# Designing a nanobody against a cupin domain protein

The target is a cupin type-1 domain-containing protein from unclassified Nitrososphaerota.

Target sequence, possibly one domain of the protein: MAGRGASQRARPEYFTGRVRLVEAARAGRGEATRVFDVRFYAGARTKLHSHTGPQVLVATAGSGSLVTYRRAGSRIVRVSRTRLSPGTAAYIPAGQLHTHGSTSAARMFSHIAVNLPARAGRESEAAWYDSDLSTYATRI

Starting nanobody, numbered sequentially rather than by an antibody scheme: EVQLVESGGGLVQAGGSLRLSCVASGITVRTASLAWYRQPPGNERDWVATIVYAFTVYADSVKGRFTVSRDNAKNTLYLQMNSLEPEDTATYYCWDIHRQIWGQGTLVTVSS

Predicted starting complex, target first:
């Protein structure tokens, strides 16, 4: 279960497999910055999404990847792929389409996610993209 | 122009302490996403610690011995290193995560 009152939870429809998400810190009620400890089991990944605020990922164990995309008309085009090994930190700008997660069917991948505030200090929110776009996460 | 300048390296005996500084210009340390890395002689750079806002994450090999802090008035990031071991010998680098900019590095040598 995600942190108190914030209600960010690992929902099965947003991931390609088993993921545990635990809120690691929150500075206080109403604080917009959120920090999560995220564990991806056996090749699990997020589906395609973006956040309204920036996000920093800090890989802590295992092997993972961050894949970014852009929209080109009615298509989604891959832009970059970054390996996430322990110690790798990645900055994801607000609005950046991406997927991330495990690259190993044999090992867990874990990272810290820091969800920075959106514009006007609002709490960052995820937007998940419908249709076949969600299947890109499974092809890494 | 964004610059990160490390200092404070030197020779220290095992068990000793040392504080490294990373002075920033062109960015504000208070809100920047920053990391410390180290490169042992003849090896690749290894992650040491990352700070994003008030949250710090450490490599297992340094947990409990190393501490990251900021001095916002001096626009400086610190790495306090205690209980140093010969395996901590490396050139230490400050890294801006968003802008992908490295400092020049500062050498720490830990003798037994």

Every structure and outcome here is a computed prediction, and no affinity has been measured.

## Step 1

What do Thr50Ala in the nanobody's CDR2 loop and Ile97Leu in CDR3 do together?

Prediction: The pair is expected to hurt. Alanine removes a hydroxyl and a methyl, while leucine moves a branch outward. Neither the start nor the variant has a reliable pose, so contacts cannot explain the loss.

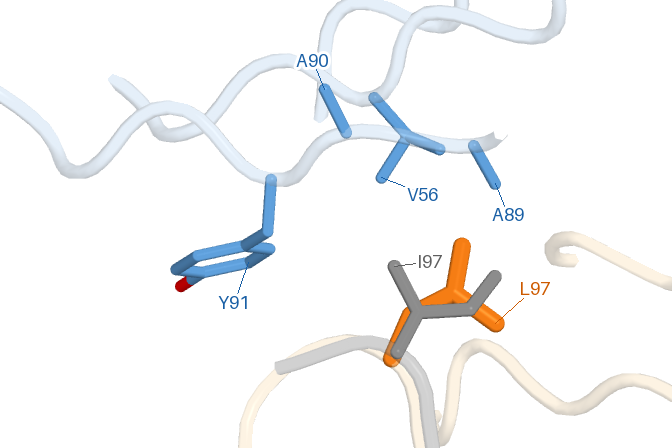
Ile97Leu near target Val56, Ala89, Ala90 and Tyr91, with the old side chain gray, the new one orange and target residues blue. Here and below, any dashes link polar atoms that lie close in one sampled model; only those that persist from model to model count as bonds in the text.

## Step 2

How does CDR2 respond to Val52Ser with Tyr53Phe?

Prediction: The variant scores below the start. One position gains a hydroxyl and its neighbor loses one, but the nanobody's placement stays too uncertain to say which matters.

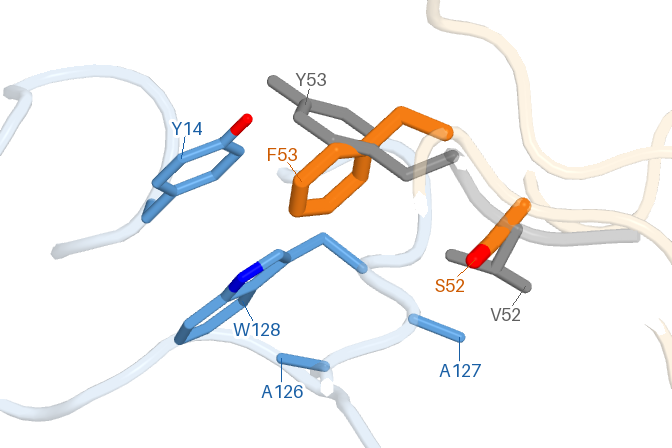
Val52Ser and Tyr53Phe near target Tyr14, Ala126, Ala127 and Trp128, with the old binder laid onto the new pose.

## Step 3

What if CDR2 grows bulkier, through Thr50Ile and Phe55Trp?

Prediction: Predicted affinity falls. Both mutations add nonpolar surface, yet no dependable binding mode emerges.

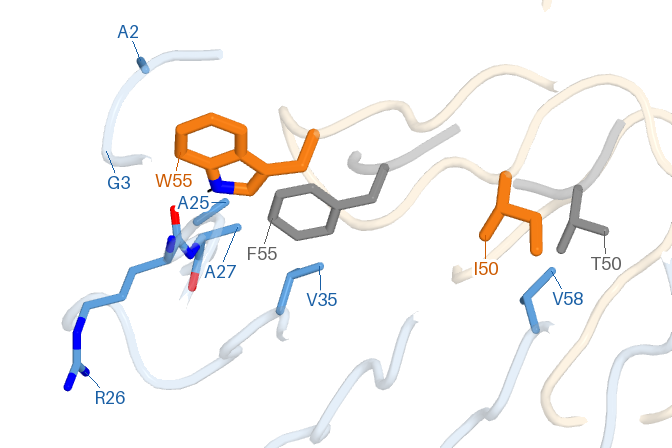
Thr50Ile and Phe55Trp with target Ala25, Arg26, Ala27, Val35 and Val58.

## Step 4

And if two side chains disappear, with Ser33Gly in CDR1 and Phe55Gly in CDR2?

Prediction: This is a predicted loss. Glycine offers little to pack with and loosens a backbone, either of which might cost something, though the pose is too doubtful to tell.

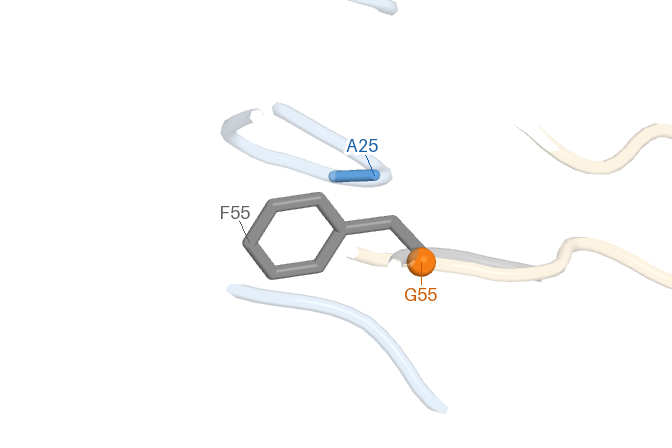
Phe55Gly near target Ala25, with the old binder laid onto the new pose.

## Step 5

How does Phe55Trp fare alongside Thr50Asn?

Prediction: The combination is predicted to weaken binding. Tryptophan has now lost ground beside both a nonpolar and a polar residue 50, but it is not tested alone, and the docking remains unresolved.

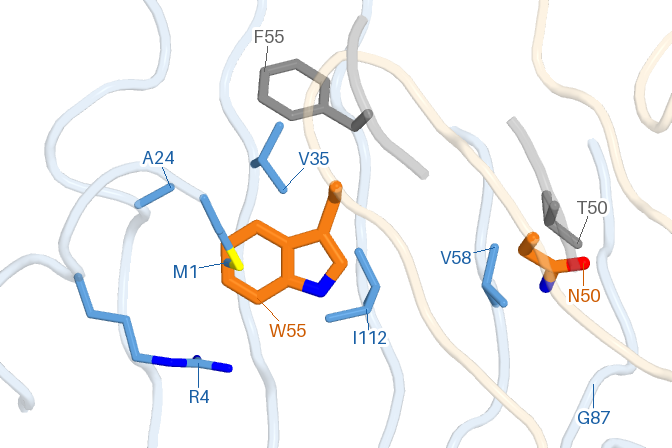
Thr50Asn and Phe55Trp with target Ala24, Val35, Val58, Gly87 and Ile112.

## Step 6

What comes of enlarging two CDR2 neighbors, with Val52Ile and Tyr53Trp?

Prediction: The design scores below the start. An extra carbon and a broader ring leave the pose unsettled, with no trustworthy contacts to interpret.

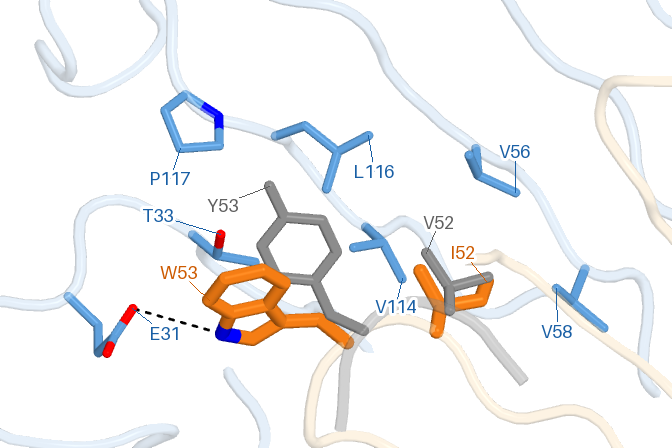
Val52Ile and Tyr53Trp with target Thr33, Val56, Val114 and Leu116.

## Step 7

Where do Thr50Ala and Phe55Leu take the design?

Prediction: They are expected to hurt. Both CDR2 side chains shrink, and position 55 stays hydrophobic but loses its ring. Again there is no firm structure to supply a reason.

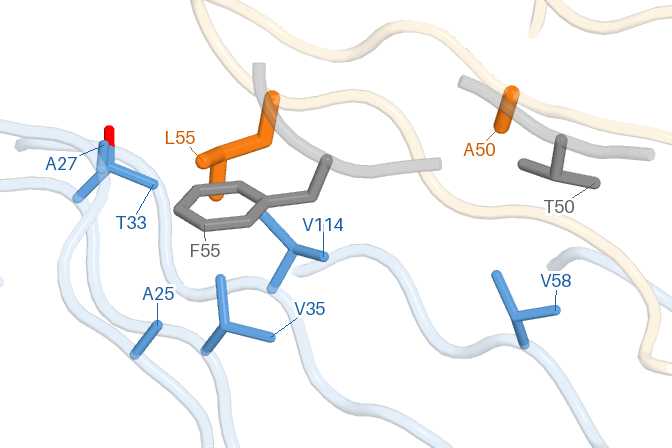
Thr50Ala and Phe55Leu with target Ala25, Val35, Val58 and Val114.

## Step 8

What happens with phenylalanine at two more CDR2 positions, Tyr53Phe and Val57Phe?

Prediction: Predicted affinity drops. Losing a hydroxyl and adding a ring makes the loop greasier without giving it a definite place on the target.

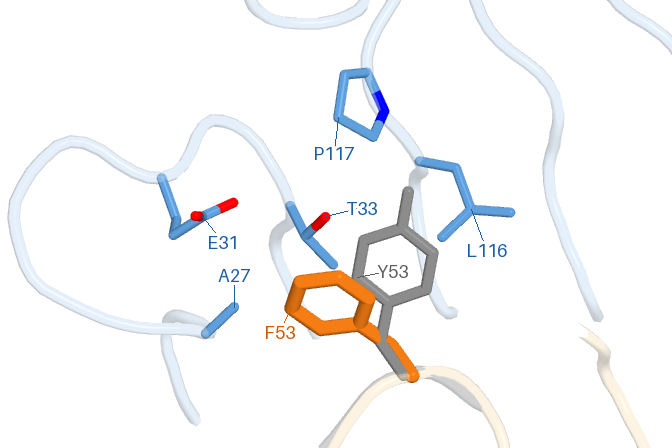
Tyr53Phe with target Ala27, Glu31, Thr33 and Leu116.

## Step 9

What about Tyr53His in CDR2 with Ile97Val in CDR3?

Prediction: The pair is expected to help, and this design becomes the current lead.

A credible pose appears where there was none. His53 rests against Leu116 in a target loop, and Val97 meets Ala89 on a target strand. Both side chains are smaller than before, which may let the nanobody seat itself, but the gain cannot be divided between them.

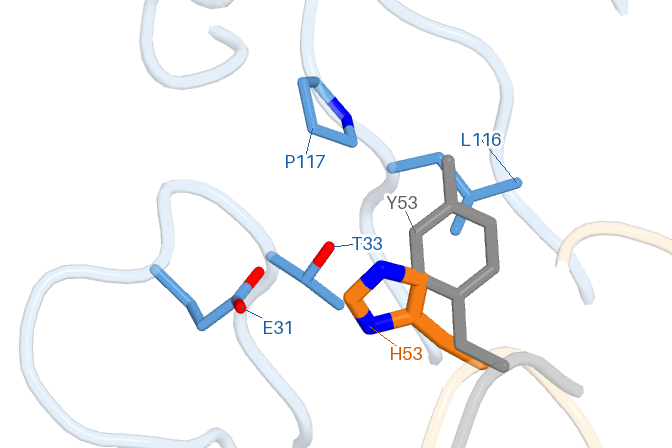
Tyr53His with target Glu31, Thr33, Leu116 and Pro117.

## Step 10

What do two added aromatic side chains in CDR2, Val52Trp and Ala54Tyr, bring?

Prediction: They bring a large predicted loss.

In the current lead, Val52 nestles against target Val56, Val114 and Leu116, while Ala54 has no consistent partner. The variant no longer docks convincingly. Tryptophan may overfill the space valine occupies, although tyrosine could also contribute.

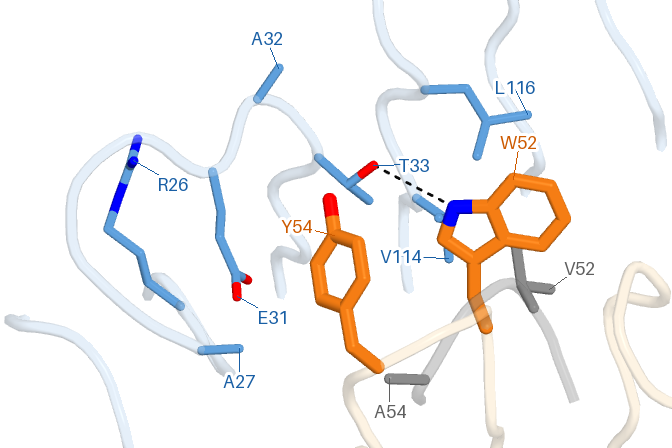
Val52Trp and Ala54Tyr with target Arg26, Glu31, Thr33, Val114 and Leu116.

## Step 11

How do Thr50Ser and Val97Trp compare with the current lead?

Prediction: They score below it.

Thr50 had leaned on target Val58, and Val97 on target Ala89, but now the pose is uncertain. Serine lacks threonine's methyl, and tryptophan needs much more room than valine, so either could disturb the fit.

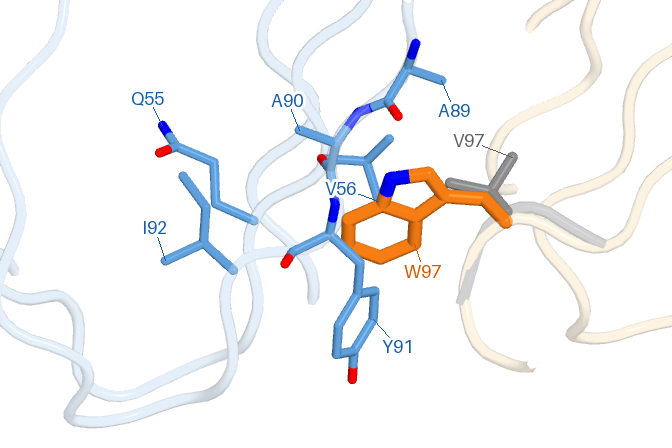
Val97Trp near target Val56, Ala89 and Tyr91, with the variant laid onto the earlier design's pose.

## Step 12

What does Phe55Ser do by itself?

Prediction: Predicted affinity falls sharply.

Phe55 lies against Val35 and Ile112, hydrophobic residues on the target's strands. With a small polar serine there, the whole pose becomes unreliable. Since nothing else is mutated, we can infer that this packing helps anchor the nanobody.

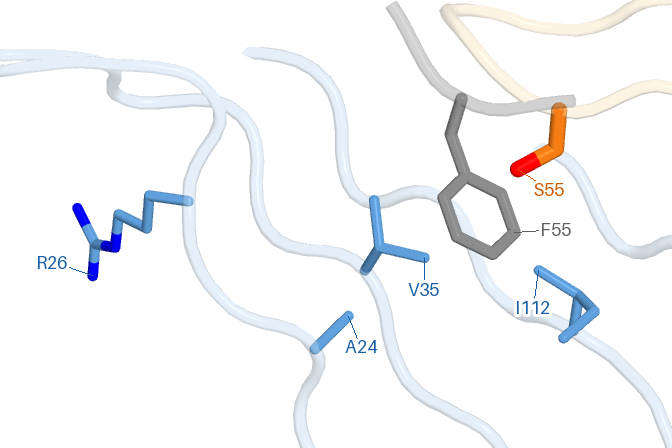
Phe55Ser with target Ala24, Arg26, Val35 and Ile112.

## Step 13

What follows from Phe55Tyr together with His98Arg in CDR3?

Prediction: The result is a predicted gain, and both mutations pass into the current lead.

Tyr55 keeps the ring's contacts with target Val35 and Ile112 and also reaches target Met1 and Ala24. Arg98 lies against target Tyr91, as histidine did, and arginine's flat, charged tip generally suits an aromatic partner. Either mutation could be responsible.

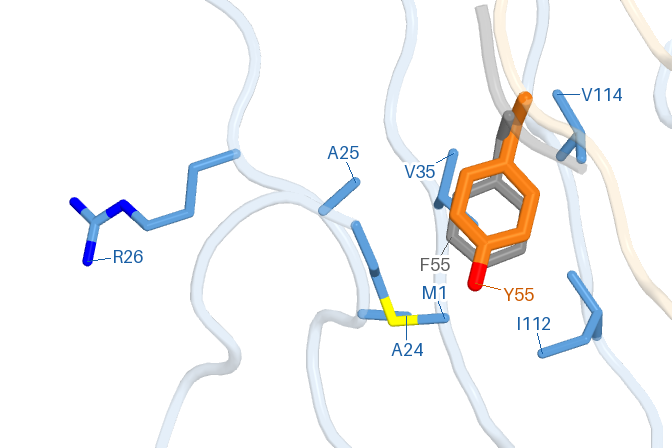
Phe55Tyr with target Met1, Ala24, Val35 and Ile112.

## Step 14

How does the interface take Tyr55Asp with Trp95Phe, at the base of CDR3?

Prediction: The pair is predicted to weaken binding greatly.

Asp55 only brushes target Met1 and Val35, and gives up Ala24 and Ile112. Trp95 had grazed target Ala89, whereas Phe95 makes no lasting contact. A short, charged side chain on a hydrophobic patch is the likelier cause, though position 95 may share the cost.

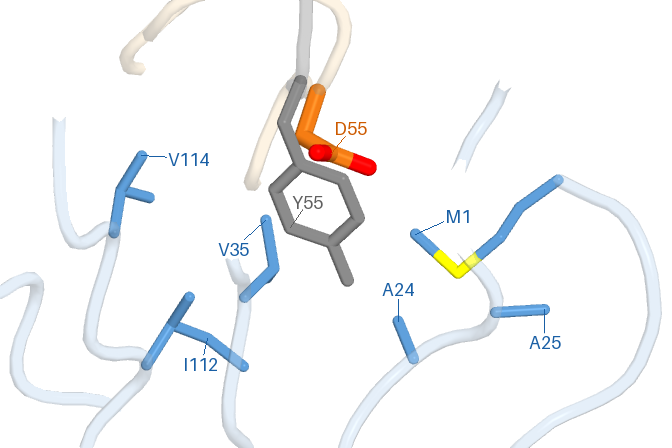
Tyr55Asp with target Met1, Ala24, Val35 and Ile112.

## Step 15

What happens with Tyr55Leu alone?

Prediction: Leucine is expected to hurt.

Where tyrosine packed against target Met1, Ala24, Val35 and Ile112, leucine merely skims Val35, Ile112 and Val114. Hydrophobicity alone seems insufficient, and the reach and flat face of a phenyl ring probably cover this patch better.

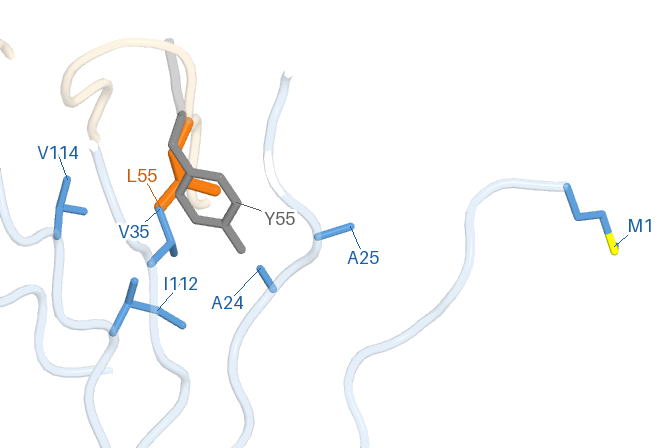
Tyr55Leu with target Met1, Ala24, Val35, Ile112 and Val114.

## Step 16

What is the effect of Ala54Trp in CDR2?

Prediction: Predicted affinity rises substantially, and the variant becomes the current lead.

Alanine had no regular contact with the target. Tryptophan spreads across the target's loop residues Ala25, Arg26, Ala27, Glu31 and Thr33, and meets Val35 on a strand. Its broad ring probably buries surface that had gone unused. This suggests that the loss in step 10 owed more to Trp52 than to Tyr54, though tyrosine is never tried alone there.

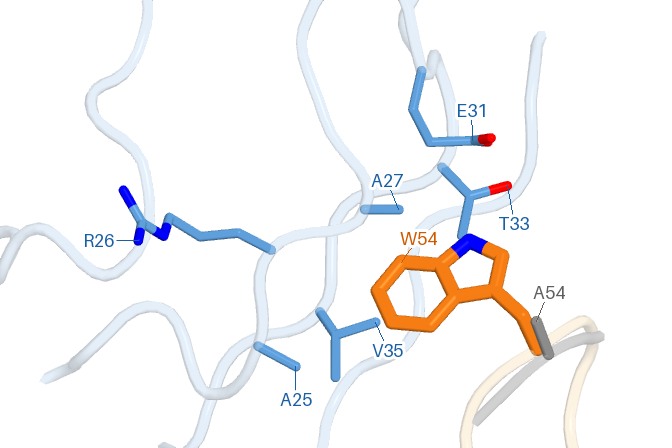
Ala54Trp with target Ala25, Arg26, Ala27, Glu31, Thr33 and Val35.

## Step 17

Where do Val52Leu and Arg98Tyr leave the design?

Prediction: It scores far below the current lead.

Leu52 keeps valine's contacts with target Val56 and Val114 and adds Val58, while Tyr98 meets target Tyr91 as arginine did. Elsewhere, Thr50 parts from target Val58, and His53 loses both its hydrogen bond and its packing with target Thr33. The longer leucine may nudge CDR2 out of place, although replacing arginine could matter too. A contact gained at one position can come with losses at its neighbors.

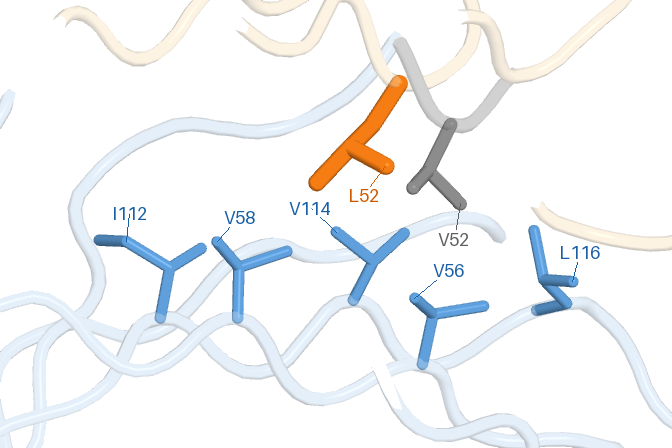
Val52Leu with target Val56, Val58, Ile112, Val114 and Leu116.

## What this target wants from a binder

The best design is the one from step 16, carrying Tyr53His, Ala54Trp, Phe55Tyr, Ile97Val and His98Arg. It scores far above the start, and its interface is modelled with confidence.

Final nanobody: EVQLVESGGGLVQAGGSLRLSCVASGITVRTASLAWYRQPPGNERDWVATIVHWYTVYADSVKGRFTVSRDNAKNTLYLQMNSLEPEDTATYYCWDVRRQIWGQGTLVTVSS

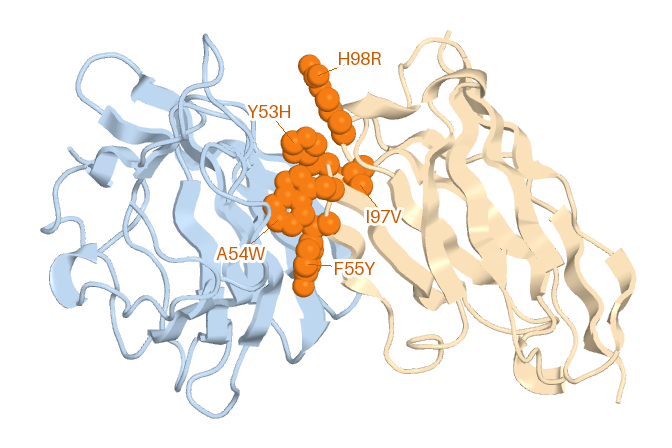
The whole final complex, with the target pale blue, the binder pale orange and the side chains that differ from the start as orange spheres.

The predictions favor a CDR2 that covers the target's hydrophobic strands and nearby loops. Single mutations give the clearest evidence: position 54 favors a broad tryptophan against the target's loop residues, and position 55 favors tyrosine or phenylalanine over target Val35 and Ile112. In the final model, Tyr55 also meets target Ala25.

Evidence from paired mutations is less decisive, but favors compact side chains nearby: Thr50 on target Val58, Val52 on target Val56 and Val114, and His53 hydrogen-bonding to target Thr33 while resting on Leu116. In CDR3, it favors a small Val97 on target Ala89 and Arg98 against target Tyr91. Unchanged residues complete the modelled interface. Val57 meets target Val58 and Ile112, framework Trp47 meets target Val58 and Gly87, and framework Tyr37 hydrogen-bonds to the backbone of Gly87.

The predictions argue against removing the ring at 55, especially for a small polar or charged side chain, and, more tentatively, against replacing Thr50 or adding bulk at 52 or 97. They favor added size at 54, where alanine left the neighboring target surface uncovered.